Designing a minibinder against citrate lyase holo-[acyl-carrier protein] synthase

The target is citrate lyase holo-[acyl-carrier protein] synthase from Bacillota.

Target sequence: MTATQLITLEQLLEAREFRASHQKELIEKYRLPLVSFTVNMPGESKKTPDSSIIFREGCNALVKKLKETDCGLEYYDSKNPDTGFEAFFVVKTDERSLKALMLKIENEHPLGRLFDLDVIGVDGRPISRETLGNSKRKCLLCEQAAHICARNRGHTVETLIEKIHSMVDSYIKIIS

Starting binder sequence: MSEELIKFLDLLDDDESILFEYYLQKHPDVFEKAFDKASKEYSDYDEDFKKAFFREVLEVARAQ

Predicted complex (target, then binder):
């Protein structure tokens, strides 16, 4: 799959609002915590062959983790907007335990740095990794916190995309 | 960018920072205007402020 579109700031923010609305609907309907999954893809091109593989592998890792820990999956859907793949998992477990499981996937999976496994509690609020005592995520390319590296423009978007491609390529070779 | 906006941006989670870094570089005026508007109604950089901020970013971007 090749990139089909460059995404504007307006499109990105509209997608964020639609995602939040869908999260609210699911929380209200099920009254269980949910995982809102997106791919950490820098730059204007969100749907690429790499991001498609990352999305598939993140969904597979999440389902595998839920089976291993006997968590019930009450609801699942996915959406494929131009702004990037989105998946939603409503899980029968407490939100603190769910967050801990998602952090484990993000930390342990070879592509886990590229997963954004956002846990939304029953009150509709996200559970931060800092709330569980975890540090902020590191930059893909260096030891700085990702938000500091990104704001200081420590690396170009092109370099980050090249790193992401290398990670995906290495992963595919390992599992083939 | 103002010092206060920089302080707020330091509080964003890692994935939001990466997601918006490109657009912050391209459209700093939009983010400054949105921050100023959100700051008129909110004094703490909590989740409610963050929601208001990104709503204002959208509104300012639409007006461009």

All structures and outcomes here are computed predictions, plausible but untested by experiment.

1. The first mutant changes the binder's D to G at position 15 and V to A at position 57. Predicted binding is greatly improved. In helix 2, D15 forms salt bridges with target R113 and R137 but also lies near the acidic E106 and D116, so glycine may relieve repulsion and crowding. In helix 4, alanine keeps valine's contact with target L13 and gives up L9. Either substitution could be responsible, and this mutant becomes the reference, the design on which further substitutions are made and judged.

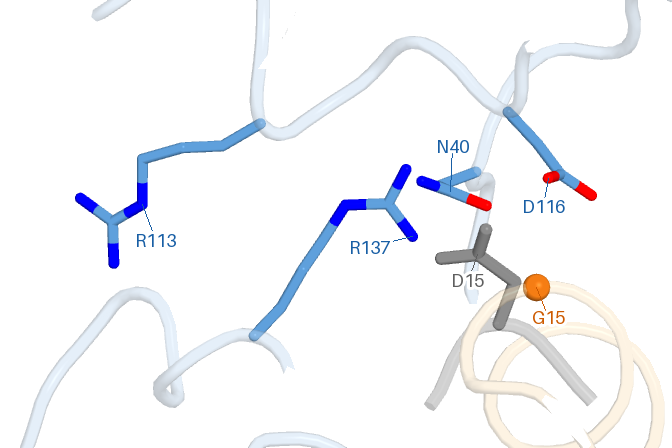
D to G at position 15 beside target N40, R113, D116 and R137, with the old side chain gray, the new residue orange and the target's residues blue. Throughout, dashed lines are the polar contacts of just the one model drawn; the discussion ignores those that don't recur across predictions.

2. Next come L to D at position 9, D to W at 14 and R to H at 62. The mutant scores far below the reference and cannot be placed reliably on the target. In the reference, binder D14 hydrogen-bonds to target H147 and the R137 backbone, while binder R62 pairs with target E10 and E14. Tryptophan may be too bulky, and a mostly neutral histidine may replace arginine poorly.

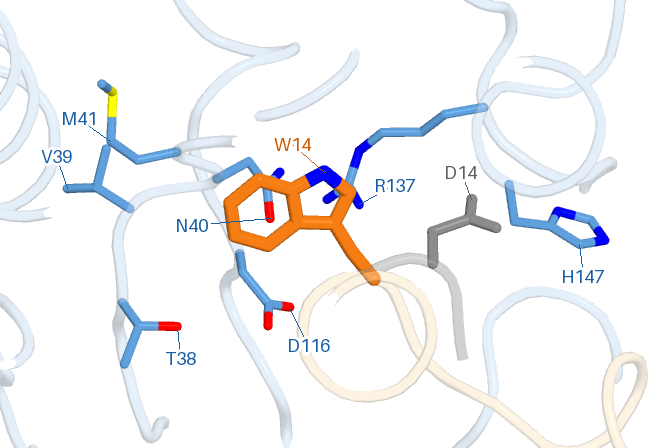
D to W at position 14, laid onto the reference pose near target N40, D116, R137 and H147.

3. With L to F at position 9 and L to R at 11, predicted binding is essentially unchanged. Before and after, these helix 1 residues only graze target R151 and K136, respectively, which may be why their chemistry matters little.

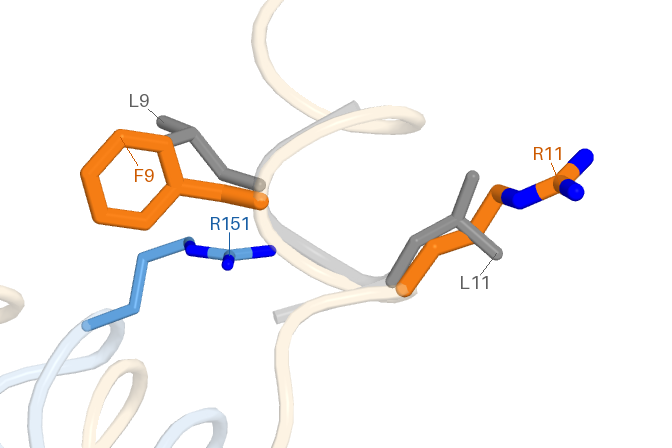
L to F at position 9 and L to R at 11, with target R151.

4. Combining D to S at position 14, E to V at 21 and E to L at 47 gives a mutant that scores level with the reference. Serine still hydrogen-bonds to target R137, valine meets target P42 in place of A150 and R151, and leucine lies against target R125 as well as P126. None of the replaced charges appears essential in this background.

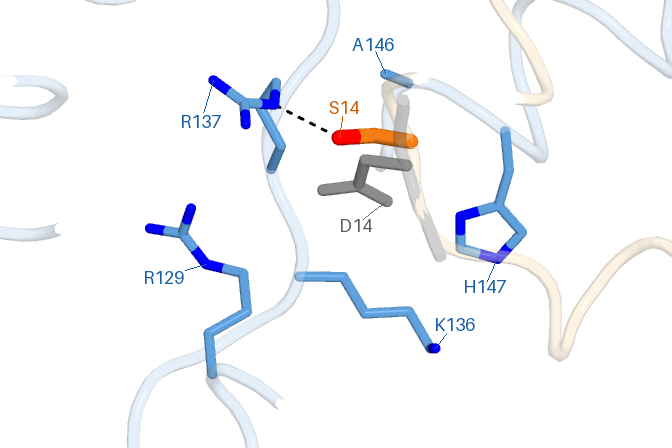
D to S at position 14, with target K136, R137 and H147.

5. The substitutions are F to T at position 31 and L to F at 58. The modelled interaction gets much weaker, and no dependable binding arrangement emerges. In the reference, F31 in helix 3 rests against target L9, and binder L58 against target L13 and E14. Small, polar threonine may undermine this hydrophobic packing or the binder's fold, although this mutant cannot separate the two changes.

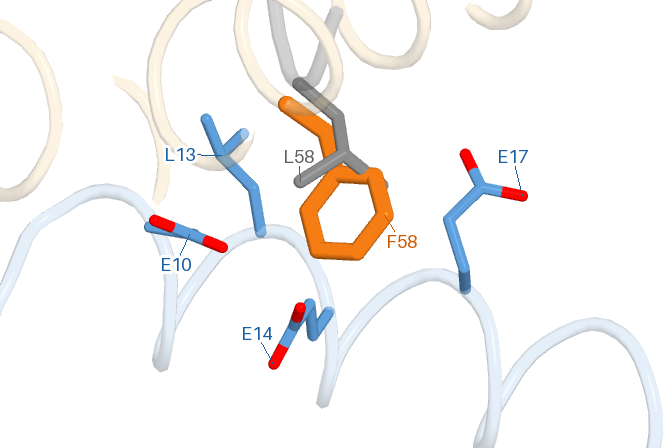
L to F at position 58, superimposed on the reference pose with target E10, L13, E14 and E17.

6. This mutant carries L to E at position 19, Y to F at 22 and K to N at 51. It is superior by the score. Glutamate preserves leucine's contact with target L12 and adds a salt bridge to target R19, a plausible fit for a site that is part hydrophobic and part basic. Phenylalanine loses tyrosine's hydrogen bond to target E44 but lies against G43 and E44. Asparagine brushes target R16, whereas lysine has no stable partner. All three substitutions enter the reference.

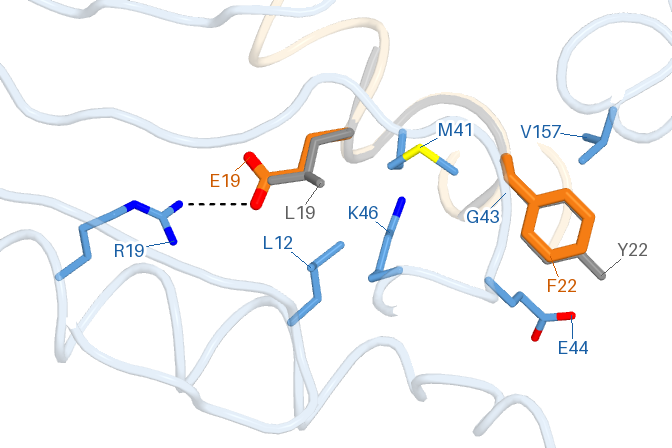
L to E at position 19 and Y to F at 22, with target L12, R19, G43 and E44.

7. After N to Q at position 51 and A to I at 57, predicted binding is sharply reduced. Glutamine finds no lasting partner. Isoleucine reaches target L9 as well as L13, but binder V30 loses its own contact with target L9. The larger side chain may wedge the surfaces apart, so an added contact need not be a gain.

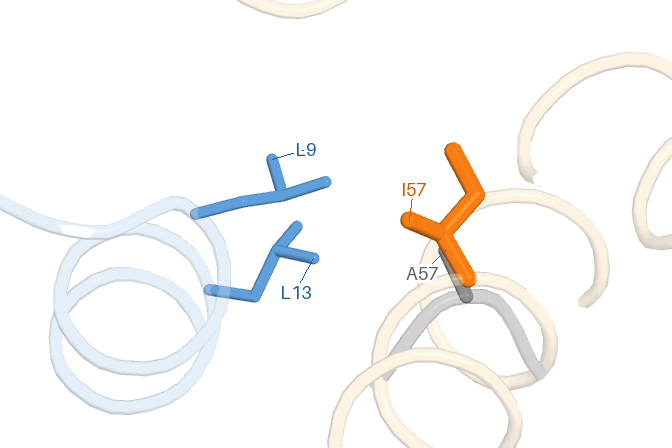
A to I at position 57, with target L9 and L13.

8. Changing K to Y at position 26 and R to Y at 62 makes the modelled interaction weaker. The salt bridge from binder K26 to target E44 disappears. At 62, tyrosine still touches target E10 and E14 and hydrogen-bonds to E14, but cannot pair with their charges. These acidic patches probably prefer positive partners.

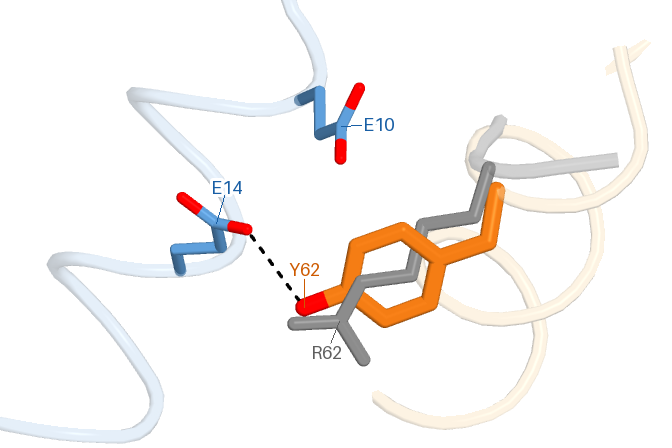
R to Y at position 62, with target E10 and E14.

9. A mutant with E to N at position 19 and E to Y at 47 scores about the same as the reference. Position 19 trades its contacts with target L12 and R19 for hydrogen bonds to K46 and the M41 backbone, while tyrosine spreads across target R125 and P126. The gains and losses may simply cancel.

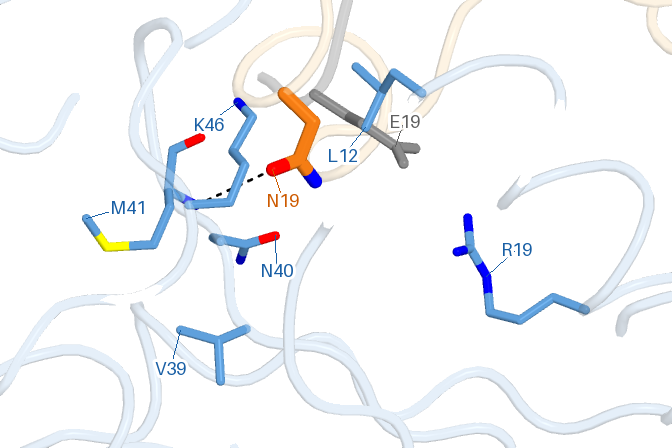
E to N at position 19, with target L12, R19, M41 and K46.

10. Here E to Y at position 47 is paired with N to Q at 51. Predicted binding holds steady. Tyrosine again covers target R125 and P126, and glutamine hydrogen-bonds to target R16. Since Q51 is tolerated here, isoleucine at 57 is the likelier cause of the loss in mutant 7.

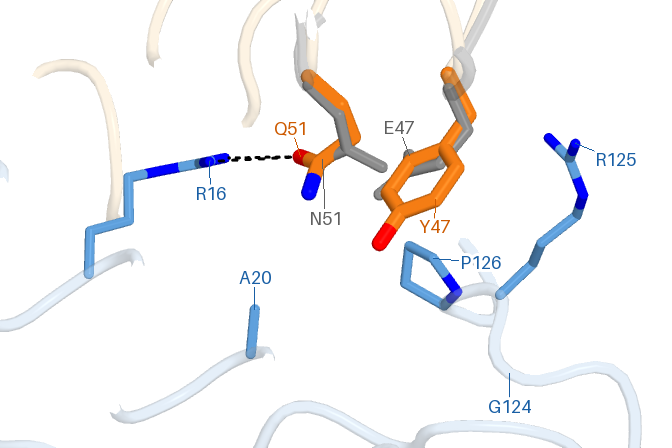
E to Y at position 47 and N to Q at 51, with target R16, R125 and P126.

11. Substituting D to E at position 10 and D to N at 13 leaves the modelled interaction about as strong as before. Glutamate retains the salt bridge to target R151 and lies against H147. Asparagine, in the loop after helix 1, removes a negative charge near target D116. Easing that repulsion brings no net benefit, and the contacts do not show why.

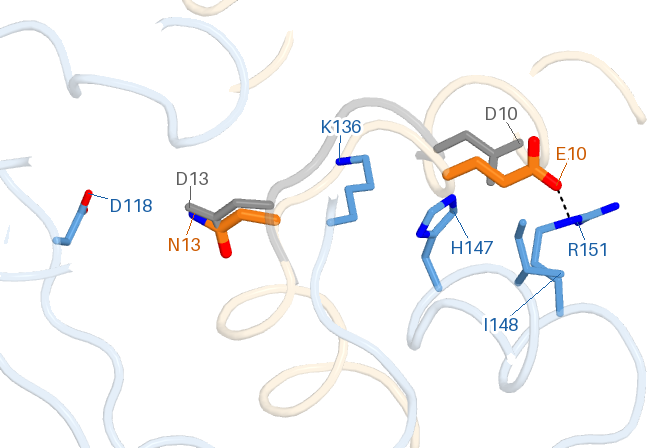
D to E at position 10 and D to N at 13, with target D118, K136, H147 and R151.

12. The mutant with E to H at position 16 and I to T at 18 is inferior by the score. Histidine loses the salt bridge to target R16, and threonine touches target A146 where isoleucine lies on N40 and P42. Binder D14 also loses its salt bridges to target R113 and R137. Lost charge pairing, poorer nonpolar packing or both may loosen the start of helix 2.

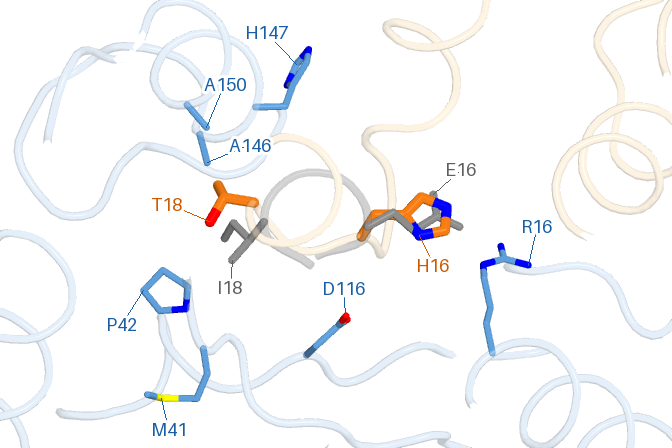
E to H at position 16 and I to T at 18, with target R16, P42, D116 and A146.

13. With E to D at position 47 and A to E at 57, the binder scores far below the reference. It shifts on the target, the shorter aspartate scarcely reaches target P126, and position 57 loses its contact with target L13. A large, charged residue is probably unwelcome against that leucine, consistent with the preference for alanine suggested by mutants 1 and 7.

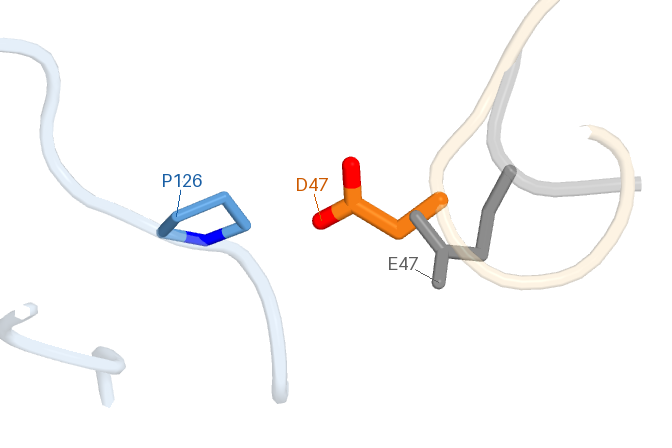
E to D at position 47 near target P126, with the reference binder laid onto the mutant's pose.

14. The next substitutions are I to V at position 18 and Y to Q at 23. Predicted binding is about the same. Valine, unlike the similarly sized but polar threonine, stays on target N40 and P42, and it also meets M41. Glutamine gives up much of tyrosine's packing against the target, including L12 and E44, but hydrogen bonds to the backbone of target I7 and L9 may compensate.

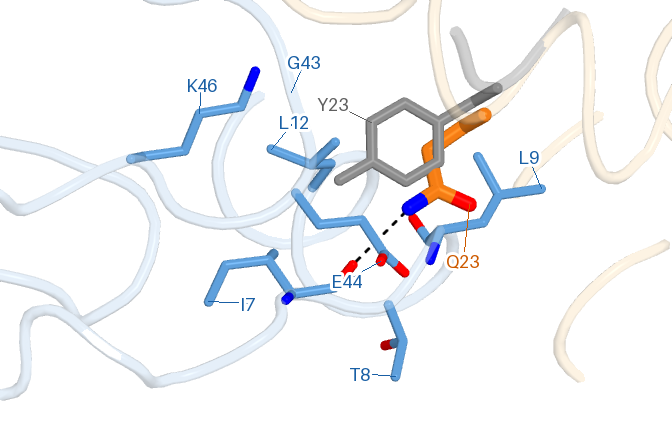
Y to Q at position 23, with target I7, L9, L12 and E44.

15. On changing E to G at position 21 and L to I at 24, the modelled interaction gets stronger. Glycine largely withdraws from target A150 and R151, and neither residue at 24 has a persistent target contact, so the benefit may be indirect. Helix 2 may settle differently: binder I18 now meets target M41, while binder L9 gains packing against target R151 and binder N51 hydrogen-bonds to target R16. Both substitutions join the reference.

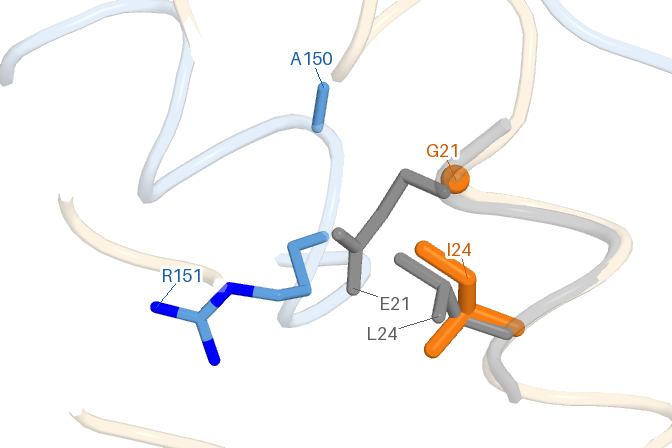
E to G at position 21 and L to I at 24, with target A150 and R151.

16. Introducing D to P at position 10 and L to F at 58 gives a mutant comparable to the reference by the score. Proline loses the hydrogen bond to target H147 and the salt bridge to R151, though it still touches the latter. Phenylalanine keeps leucine's contacts and extends to target E17. Its tolerance here points toward threonine at 31 as the problem in mutant 5, although the backgrounds differ.

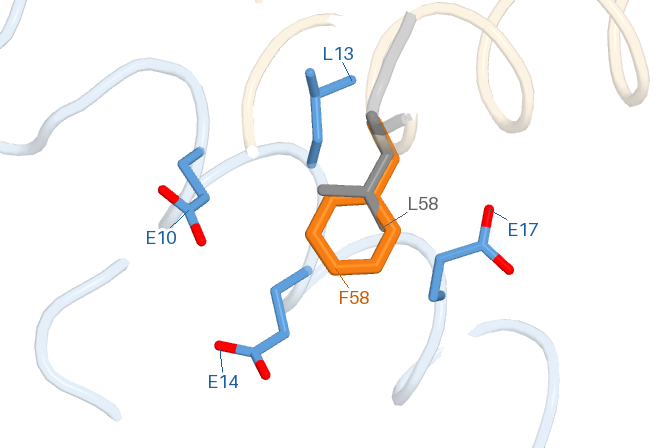
L to F at position 58, with target E10, L13, E14 and E17.

17. This mutant combines L to R at position 12, Y to Q at 23 and Q to M at 25. Predicted binding is greatly reduced. The binder's loop loses the backbone hydrogen bond from position 12 to target K136, and methionine cannot reproduce glutamine's bond to the target R151 backbone. Binder Q23 also lacks the hydrogen bonds it makes in mutant 14. Several anchors loosening together could explain the drop.

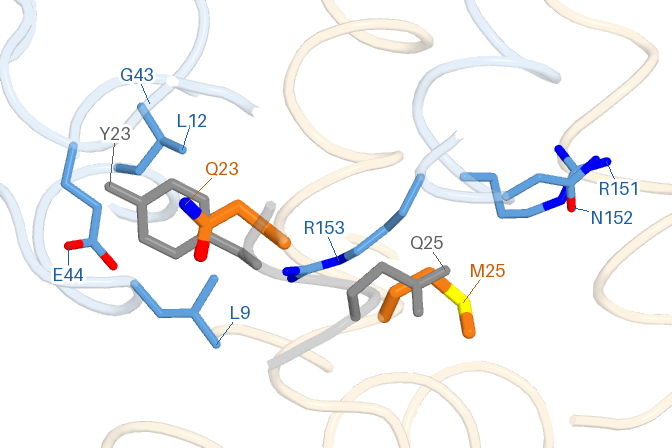
Y to Q at position 23 and Q to M at 25, with target L9, L12, R151 and R153.

18. With E to K at position 16, I to M at 18 and K to R at 26, the mutant scores below the reference. Lysine exchanges the salt bridge to target R16 for bridges to D116 and D118, but approaches the like charge of target R19. Methionine loses target M41, arginine fails to hold target E44, and binder D14 loses its bridge to target R137. The new charge pairs apparently do not repay these losses.

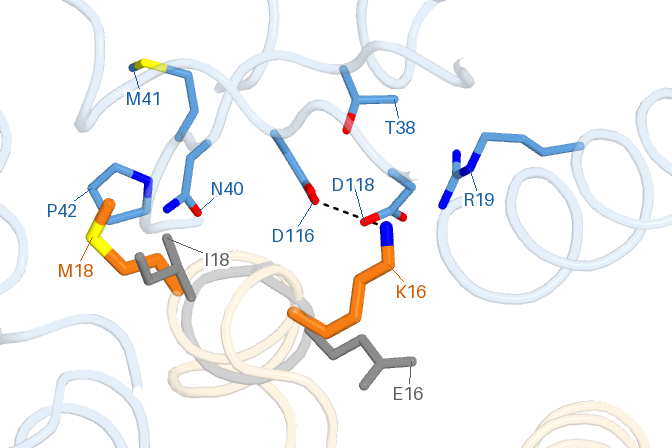
E to K at position 16 and I to M at 18, with target R19, M41, P42, D116 and D118.

The best design overall is mutant 15, which scores far above the start. It carries D to G at 15, L to E at 19, E to G at 21, Y to F at 22, L to I at 24, K to N at 51 and V to A at 57.

Final binder sequence: MSEELIKFLDLLDDGESIEFGFYIQKHPDVFEKAFDKASKEYSDYDEDFKNAFFREALEVARAQ

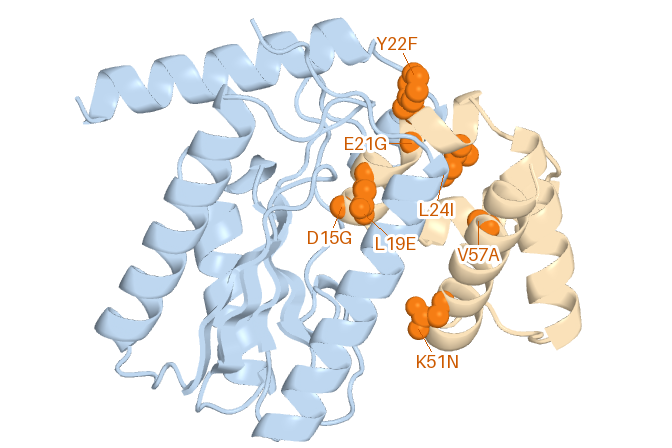
The final complex, with the target pale blue, the binder pale orange and the side chains that differ from the start as orange spheres.

The predictions favor an interface carried by binder helices 2 and 4, though substitutions always come in groups, so each position's preference is an inference. Binder F20, Y23, V30, F31, F54, A57 and L58 cover the hydrophobic patch of target L9, L12 and L13. Position 57 appears to need a small side chain, whereas 58 accepts leucine or phenylalanine. Along the target loop from N40 to E44, the favored residues are isoleucine or valine at binder position 18 and an aromatic ring at 22. Glycine at 15 and 21 accompanies improved predicted binding.

Around this center, the predictions favor complementary charges: binder E16 with target R16, binder K26 with target E44, and binder R62 with target E10 and E14. Acids also suit binder positions 14 and 19, although serine and asparagine, respectively, are tolerated, and positions 10 and 47 accept varied side chains. The changes to avoid, judging by the mutants with weaker modelled interactions, are bulk or charge at 57, tryptophan at 14, threonine at 18 or 31, loss of the charge pairs at 16, 26 and 62, and simultaneous loss of the hydrogen bonds at 12, 23 and 25.